# Fitting an antibody to the helical tip of a DeoR regulator

The surface covered by this binder lies at the N-terminal end of a DeoR family transcriptional regulator from Brochothrix thermosphacta. It consists of two helical stretches and their adjoining loops, with charged, polar and hydrophobic side chains mixed together. The binder was an antibody Fv of 230 residues. Every structure and outcome here came from computer prediction, and none was measured at the bench.

Target sequence: MLKEERHKLILNELDATGLFDLKAFSRAYEMSEMTLYRDLQYLETTGKLIRISGGAKLLPIDSCVVCHKQPQSKRQRITLHLISGVEKKACCAHCALIYLEKHMKEVQQIF

Starting Fv: VH: EVQLLESGGGLVQPGGSLRLSCAASGFSFNLYIMSWVRQAPGKGLEWVSAIIGIKGRTYYADSVKGRFTISRDNSKNTLYLQMNSLRAEDTAVYYCARETVSRGRLADLWGRGTLVTVSS VL: QSVLTQPPSVSAAPGQKVTISCSGSSSNIGKKGVSWYQQLPGTAPKLLIYDNSNRPSGIPDRFSGSKSGTSATLGITGLQTGDEADYYCGTWDSSGKYAVFGGGTKLTVL

Co-folded model of the target and the binder:
Amino acid sequence: MLKEERHKLILNELDATGLFDLKAFSRAYEMSEMTLYRDLQYLETTGKLIRISGGAKLLPIDSCVVCHKQPQSKRQRITLHLISGVEKKACCAHCALIYLEKHMKEVQQIF
Amino acid sequence: EVQLLESGGGLVQPGGSLRLSCAASGFSFNLYIMSWVRQAPGKGLEWVSAIIGIKGRTYYADSVKGRFTISRDNSKNTLYLQMNSLRAEDTAVYYCARETVSRGRLADLWGRGTLVTVSS
Amino acid sequence: QSVLTQPPSVSAAPGQKVTISCSGSSSNIGKKGVSWYQQLPGTAPKLLIYDNSNRPSGIPDRFSGSKSGTSATLGITGLQTGDEADYYCGTWDSSGKYAVFGGGTKLTVL
């Protein structure tokens, strides 16, 4: 199974059931747990899920766009308004600057 | 739209053969565990067979083992059930179903079924 | 004989509450999650409850599920005539390879 197909399957399972269970998936699809663990590590860095003990769940809606953590407080949360009209959240100034470095021409405003 | 559509049912004599098809649309068929479940007239649901995993491992209920073969063609988004040496007891509506695994295995999508009648 | 035991029928009036039991064993319900399926007359089964108590999108909250030990229960409140159907519990054997269903329960709303 191609890596991209495997990632779609992981995300589809999350979307359908709210949970990805690594051991159940490994047994059912006869995949290495290590392969699935690496897939979850990668998908977490792309912001598509958060790892938990034994699997993954979908990211909360207010997660930082860079580090994927929840902001500690609303006062410390930084909102990036994109030219497209979409809002992104950053938990701190450092994460906001990382996002800007990679997406400067897409960002309209920062609060 | 996401759907499953069975076909290939009909009337057949005991000892005969039929091949059922289940056409999948609206989802990435090759990524899912697929199964067949049957229901005899006026009776309950009976699991028949499943095809699971990357290697396409197959499992069968004891009542059909050795007579039925489940298979899939991912290029056609189609699940199959080859039924040989049919008996009167095999008369049922045959449903195909899609399964997920992370909350236990469960059939989250069912087709409308196709009727197989085994009678002289 | 079904591996999972359900009452063959239950009935109640519109607006009332009903429960449907599903009894299994330590090798299935005791270890595996329970799903419930609704089959309206002349239609295919539809997933109603999964993993003991979760509802898929589109299932109203008057349908509920629970599990205790080797038994599971489907609860339906505010009964409507459209709830007249057969209800099946389902789970897996301890290996997770073989599915099992209950014998089904016919719900009559009168």

HC and LC mark the antibody's heavy and light chains, each numbered sequentially rather than by an antibody scheme. Each mutant was built on, and compared with, the best design so far, called the incumbent. The first incumbent was the starting Fv, which could not be placed on the target with any confidence.

## 1. HC I54N

With HC I54N, predicted binding was unchanged. The change replaced a branched hydrocarbon in CDR-H2 with a polar amide of similar size. Neither version had a dependable pose, so the tie said little about what the position needed. The starting Fv remained the incumbent.

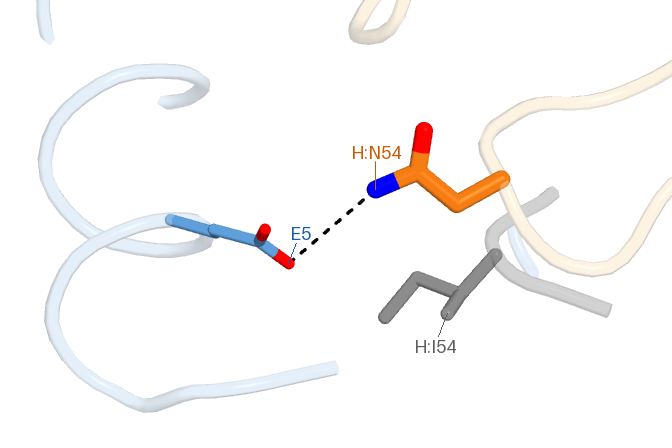
HC I54N near target E5, with the old binder laid onto the new pose, the old side chain in gray, the new one in orange and target residues in blue. Only one of the repeated predictions is pictured each time, with dashes for its possible hydrogen bonds; a bond that most other predictions lack is treated as absent in the text.

## 2. HC G53M/V101I

The double mutant HC G53M/V101I ranked about level with the incumbent. It gave a CDR-H2 glycine a long, flexible side chain and enlarged a CDR-H3 valine by one carbon. The binding mode stayed uncertain, leaving no contacts to interpret, and neither change was kept.

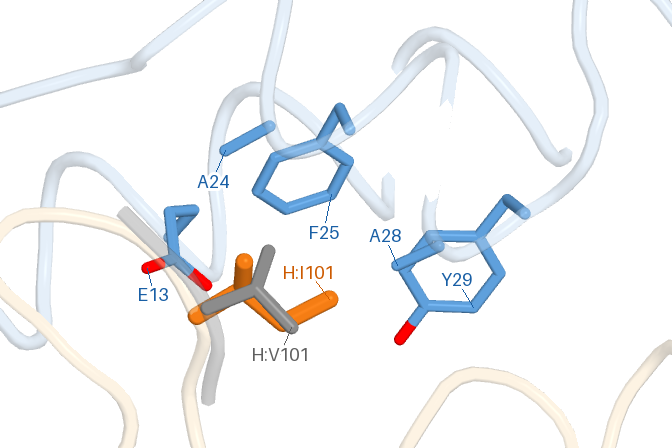
HC V101I with target E13, A24, F25, A28 and Y29.

## 3. HC V101Y

HC V101Y was predicted to bind worse. Tyrosine put a large aromatic ring where CDR-H3 had carried a compact valine. The ring may have been too bulky, but without a reliable pose for either design, that was only a guess. Valine stayed.

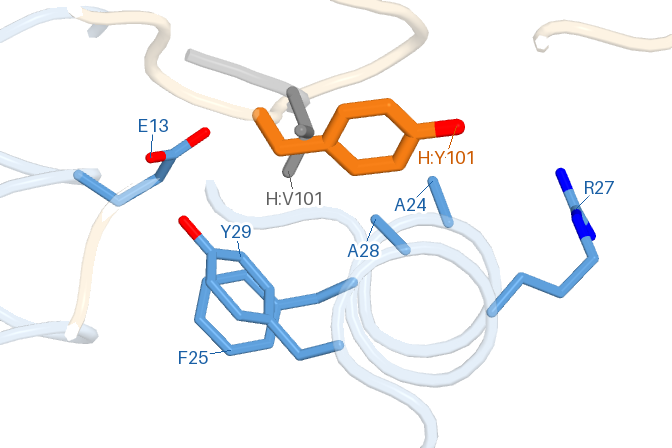
HC V101Y with target E13, A24, F25, R27, A28 and Y29.

## 4. LC S95Q

LC S95Q improved predicted binding and became the incumbent. The longer glutamine in CDR-L3 only grazed target R27, too faint a contact to explain the gain.

The Fv as a whole, however, now had a defined place on the target. CDR-H2 lay against target L9 and E30, while CDR-H3 met E13 and the loop between the helices. From here on, changes could be read against specific contacts.

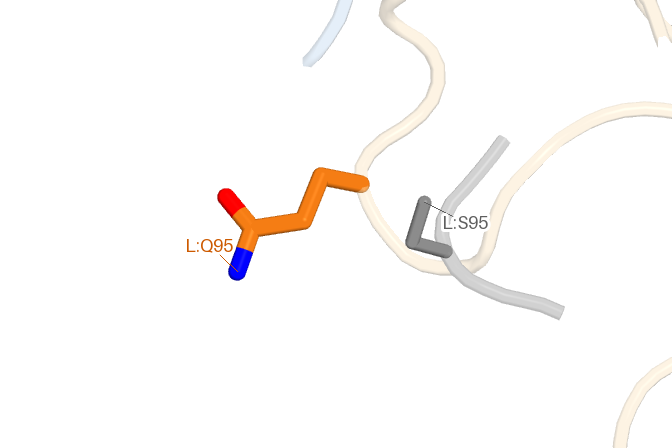
LC S95Q, with no target residue close enough to be drawn.

## 5. HC R57Y

HC R57Y was predicted to destabilize the complex. In the incumbent, this CDR-H2 arginine rested against target E30 and formed a salt bridge with it. Tyrosine can donate a hydrogen bond but has no positive charge to offer a carboxylate. The loss of that pairing probably contributed to the mutant's uncertain pose, and arginine was retained.

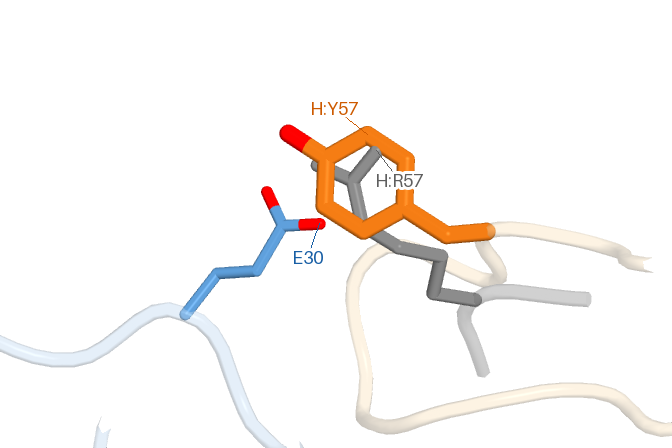
HC R57Y beside target E30.

## 6. HC T100A

Predicted binding was reduced by HC T100A. The CDR-H3 threonine had lain against target E13 and T17, toward the end of the first helix. Alanine lacks its hydroxyl and its branching methyl group, and likely could not cover the same patch. The mutant had no well-defined pose and was dropped.

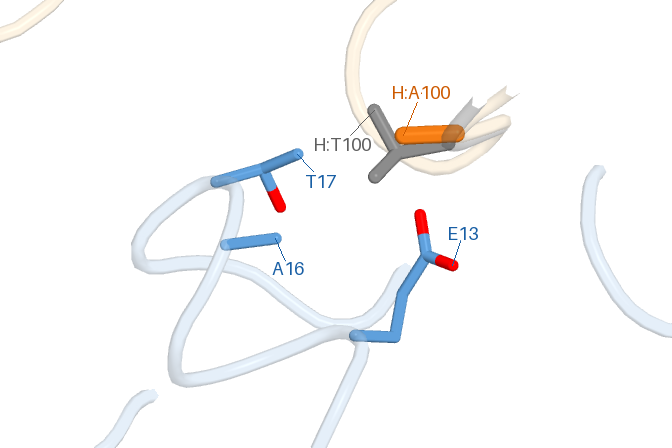
HC T100A with target E13, A16 and T17.

## 7. HC K55L/S102R

HC K55L/S102R ranked far lower than the incumbent. In CDR-H2, HC K55 had donated a hydrogen bond to the backbone of target E30, something a leucine side chain cannot do. In CDR-H3, HC S102 had hydrogen-bonded to target E13 through both backbone and side chain. It also bonded to the backbone of target L19 and D21 and nestled against F20 and D21.

Arginine might seem a natural partner for those acidic residues, but a site that holds a serine so closely may have no room for it. The mutant could not be placed reliably, and the blame could not be divided between its two changes. Both were discarded.

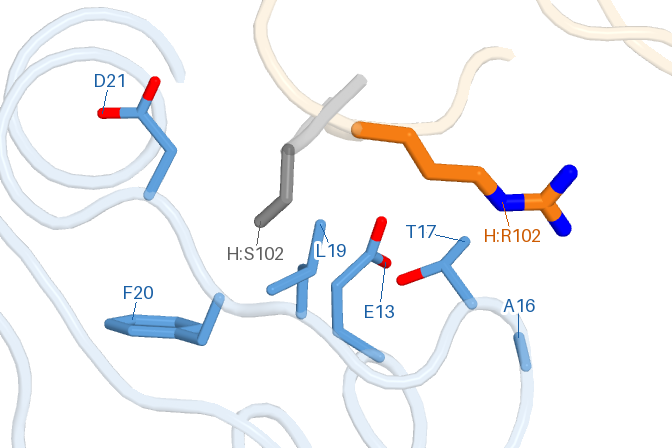
HC S102R with target E13, T17, L19, F20 and D21.

## 8. HC R57F

HC R57F was predicted to bind much worse. Like tyrosine, phenylalanine could not keep the salt bridge to target E30, and the pose again became uncertain. Together the two mutants suggested that an aromatic ring was a poor substitute for charge here. Phenylalanine's larger penalty may reflect its lack of even a hydroxyl to face the glutamate. The incumbent kept its arginine.

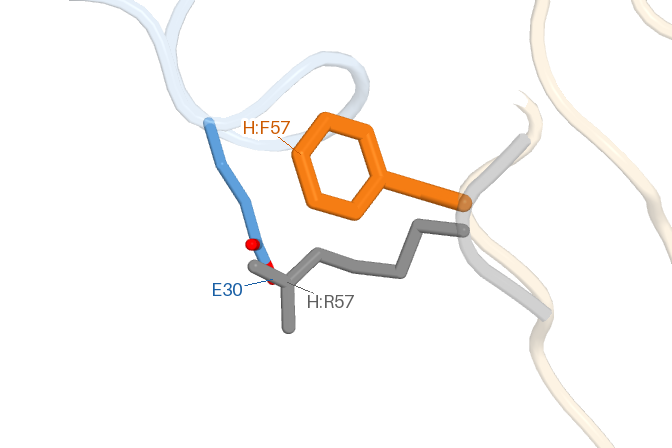
HC R57F beside target E30, with the mutant laid onto the earlier design's pose.

## 9. HC I54L with LC K32Y

Combining HC I54L with LC K32Y greatly improved predicted binding, and both changes entered the incumbent. In CDR-L1, the lysine had made no consistent contact, whereas the new tyrosine lay against target R27. That pairing made chemical sense, since an aromatic face suits arginine's flat guanidinium group better than another positive charge does.

HC I54 had touched target M1, E5 and L9, and the leucine kept E5 and L9. CDR-H1 also engaged more of the first helix: HC L31 gained a backbone hydrogen bond and a side-by-side contact with target N12, and HC Y32 reached A16. Neither change was tested alone, so the credit belonged to the pair.

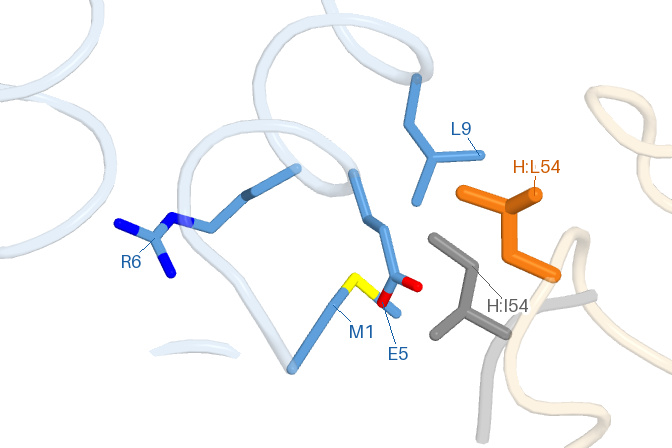
HC I54L with target M1, E5, R6 and L9.

## 10. HC L54N/G104L

HC L54N/G104L was predicted to destabilize the complex severely. Asparagine took away the hydrophobic surface that HC L54 had presented to target E5 and L9. HC G104 had no lasting target contact, but glycine permits backbone shapes that leucine resists, so replacing it may have distorted CDR-H3.

Either could explain why the pose was no longer dependable. Asparagine at HC 54 had been neutral in the first mutant, though that design had no settled interface to lose. The incumbent stood.

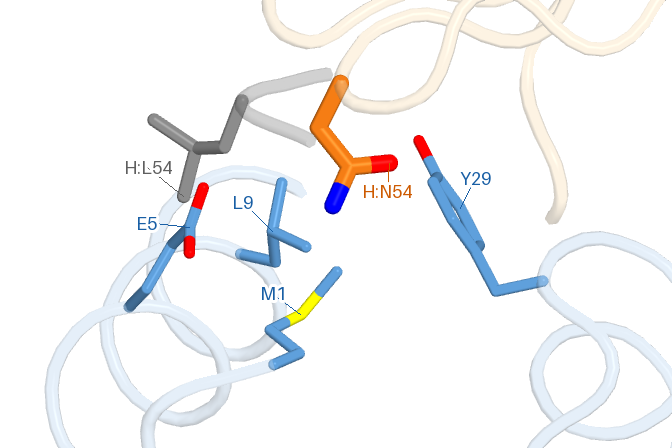
HC L54N with target M1, E5, L9 and Y29.

## 11. HC L54V/V101K

Predicted binding fell sharply with HC L54V/V101K. Valine shortened the side chain facing target E5 and L9. Meanwhile, HC V101 had sat against target A24, F25 and A28 on the second helix, with its backbone hydrogen-bonded to E13.

That nonpolar patch looked ill-suited to a long, charged lysine. A preference for compact hydrophobic residues would also fit the earlier setback with tyrosine and the tie involving isoleucine. Still, the lysine's effect was not isolated. The mutant lacked a clear binding mode and was set aside.

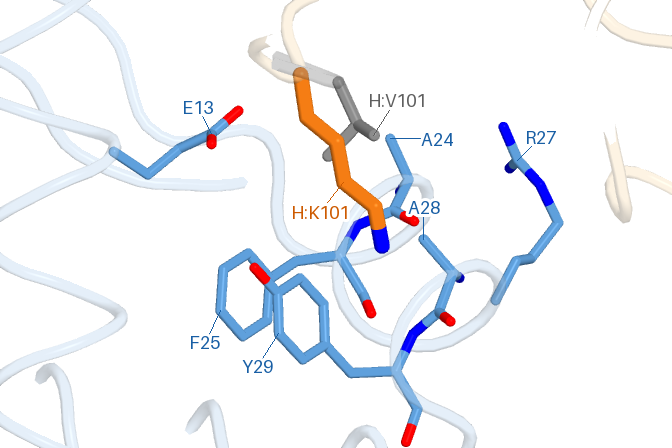
HC V101K with target E13, A24, F25 and A28, with the mutant laid onto the earlier design's pose.

## 12. HC I52T

HC I52T was predicted to bind better and took over as the incumbent. Both isoleucine and threonine at this CDR-H2 position leaned on target Y29, so the residue's own contacts did not explain the improvement. Elsewhere, HC T100 picked up a contact with target E13, as it had in an earlier incumbent. Threonine keeps isoleucine's branched shape in a smaller, more polar form, which may have let the loops sit more comfortably.

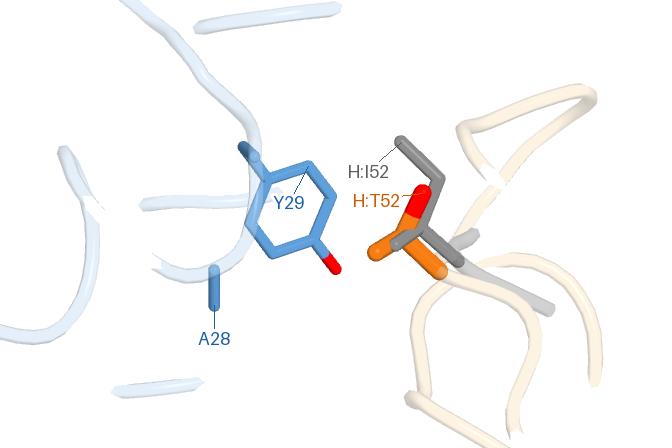
HC I52T with target A28 and Y29.

## 13. HC Y32D

The mutant HC Y32D ranked much lower. This CDR-H1 tyrosine had covered target N12 and A16, one turn apart on the first helix. Aspartate was probably too short to span them, and it brought a negative charge toward a helix already bearing E13. No trustworthy pose remained, and the tyrosine was kept.

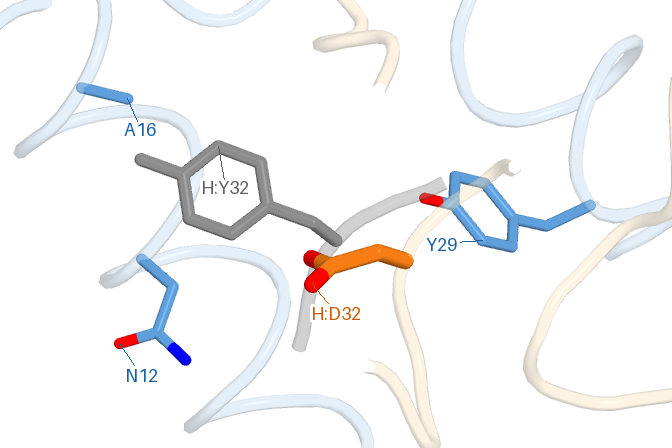
HC Y32D with target N12, A16 and Y29.

## 14. HC T52K

With HC T52K, predicted binding was reduced. Lysine kept the contact with target Y29 and added A28, which LC W92 now touched too. On the first helix, however, HC L31 lost target K8 and L9, and HC L54 lost the neighboring M1.

The long side chain seemed to shift the Fv toward the second helix at the expense of the first. Threonine, the smallest of the three residues tried here, had ranked highest, and it stayed.

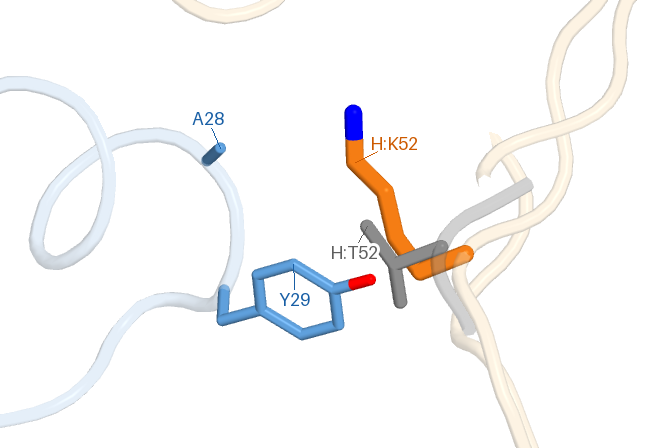
HC T52K with target A28 and Y29.

## The resulting design

The best design overall was the twelfth mutant, carrying HC I52T/I54L and LC K32Y/S95Q. It was predicted to bind far better than the starting Fv, and its interface was modelled with confidence.

Final Fv: VH: EVQLLESGGGLVQPGGSLRLSCAASGFSFNLYIMSWVRQAPGKGLEWVSAITGLKGRTYYADSVKGRFTISRDNSKNTLYLQMNSLRAEDTAVYYCARETVSRGRLADLWGRGTLVTVSS VL: QSVLTQPPSVSAAPGQKVTISCSGSSSNIGKYGVSWYQQLPGTAPKLLIYDNSNRPSGIPDRFSGSKSGTSATLGITGLQTGDEADYYCGTWDSQGKYAVFGGGTKLTVL

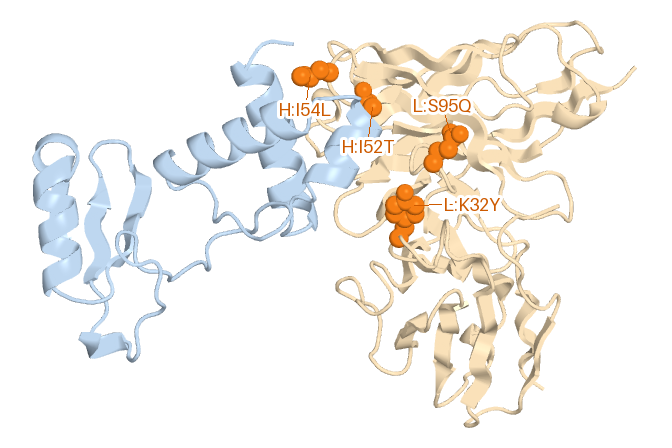
The whole final complex, with the target in pale blue, the binder in pale orange and side chains that differ from the start as orange spheres.

## What this target wants

The predictions favored a binder that held both helices at once. On the first helix, that meant hydrophobic and aromatic cover: HC L31 against target K8, L9 and N12, HC Y32 against N12 and A16, and HC L54 against E5, L9 and nearby M1. On the second, it meant compact side chains, with HC V101 against target A24, F25 and A28, and HC T52 beside HC I33 on Y29. The best design also set an aromatic ring, LC Y32, against target R27.

Between the helices, the models favored small polar residues, with HC T100 on target E13 and T17, and HC S102 hydrogen-bonding to E13 and the backbone of D21. At target E30 they favored positive charge, supplied by salt bridges from HC R57 and LC K97.

The clearest things to avoid, judging by single changes, were aromatics at HC 57, aspartate at HC 32, alanine at HC 100, tyrosine at HC 101 and lysine at HC 52. Long charged residues at HC 101 or 102, and shorter ones at HC 54, also looked unfavorable, though that evidence came only from double mutants.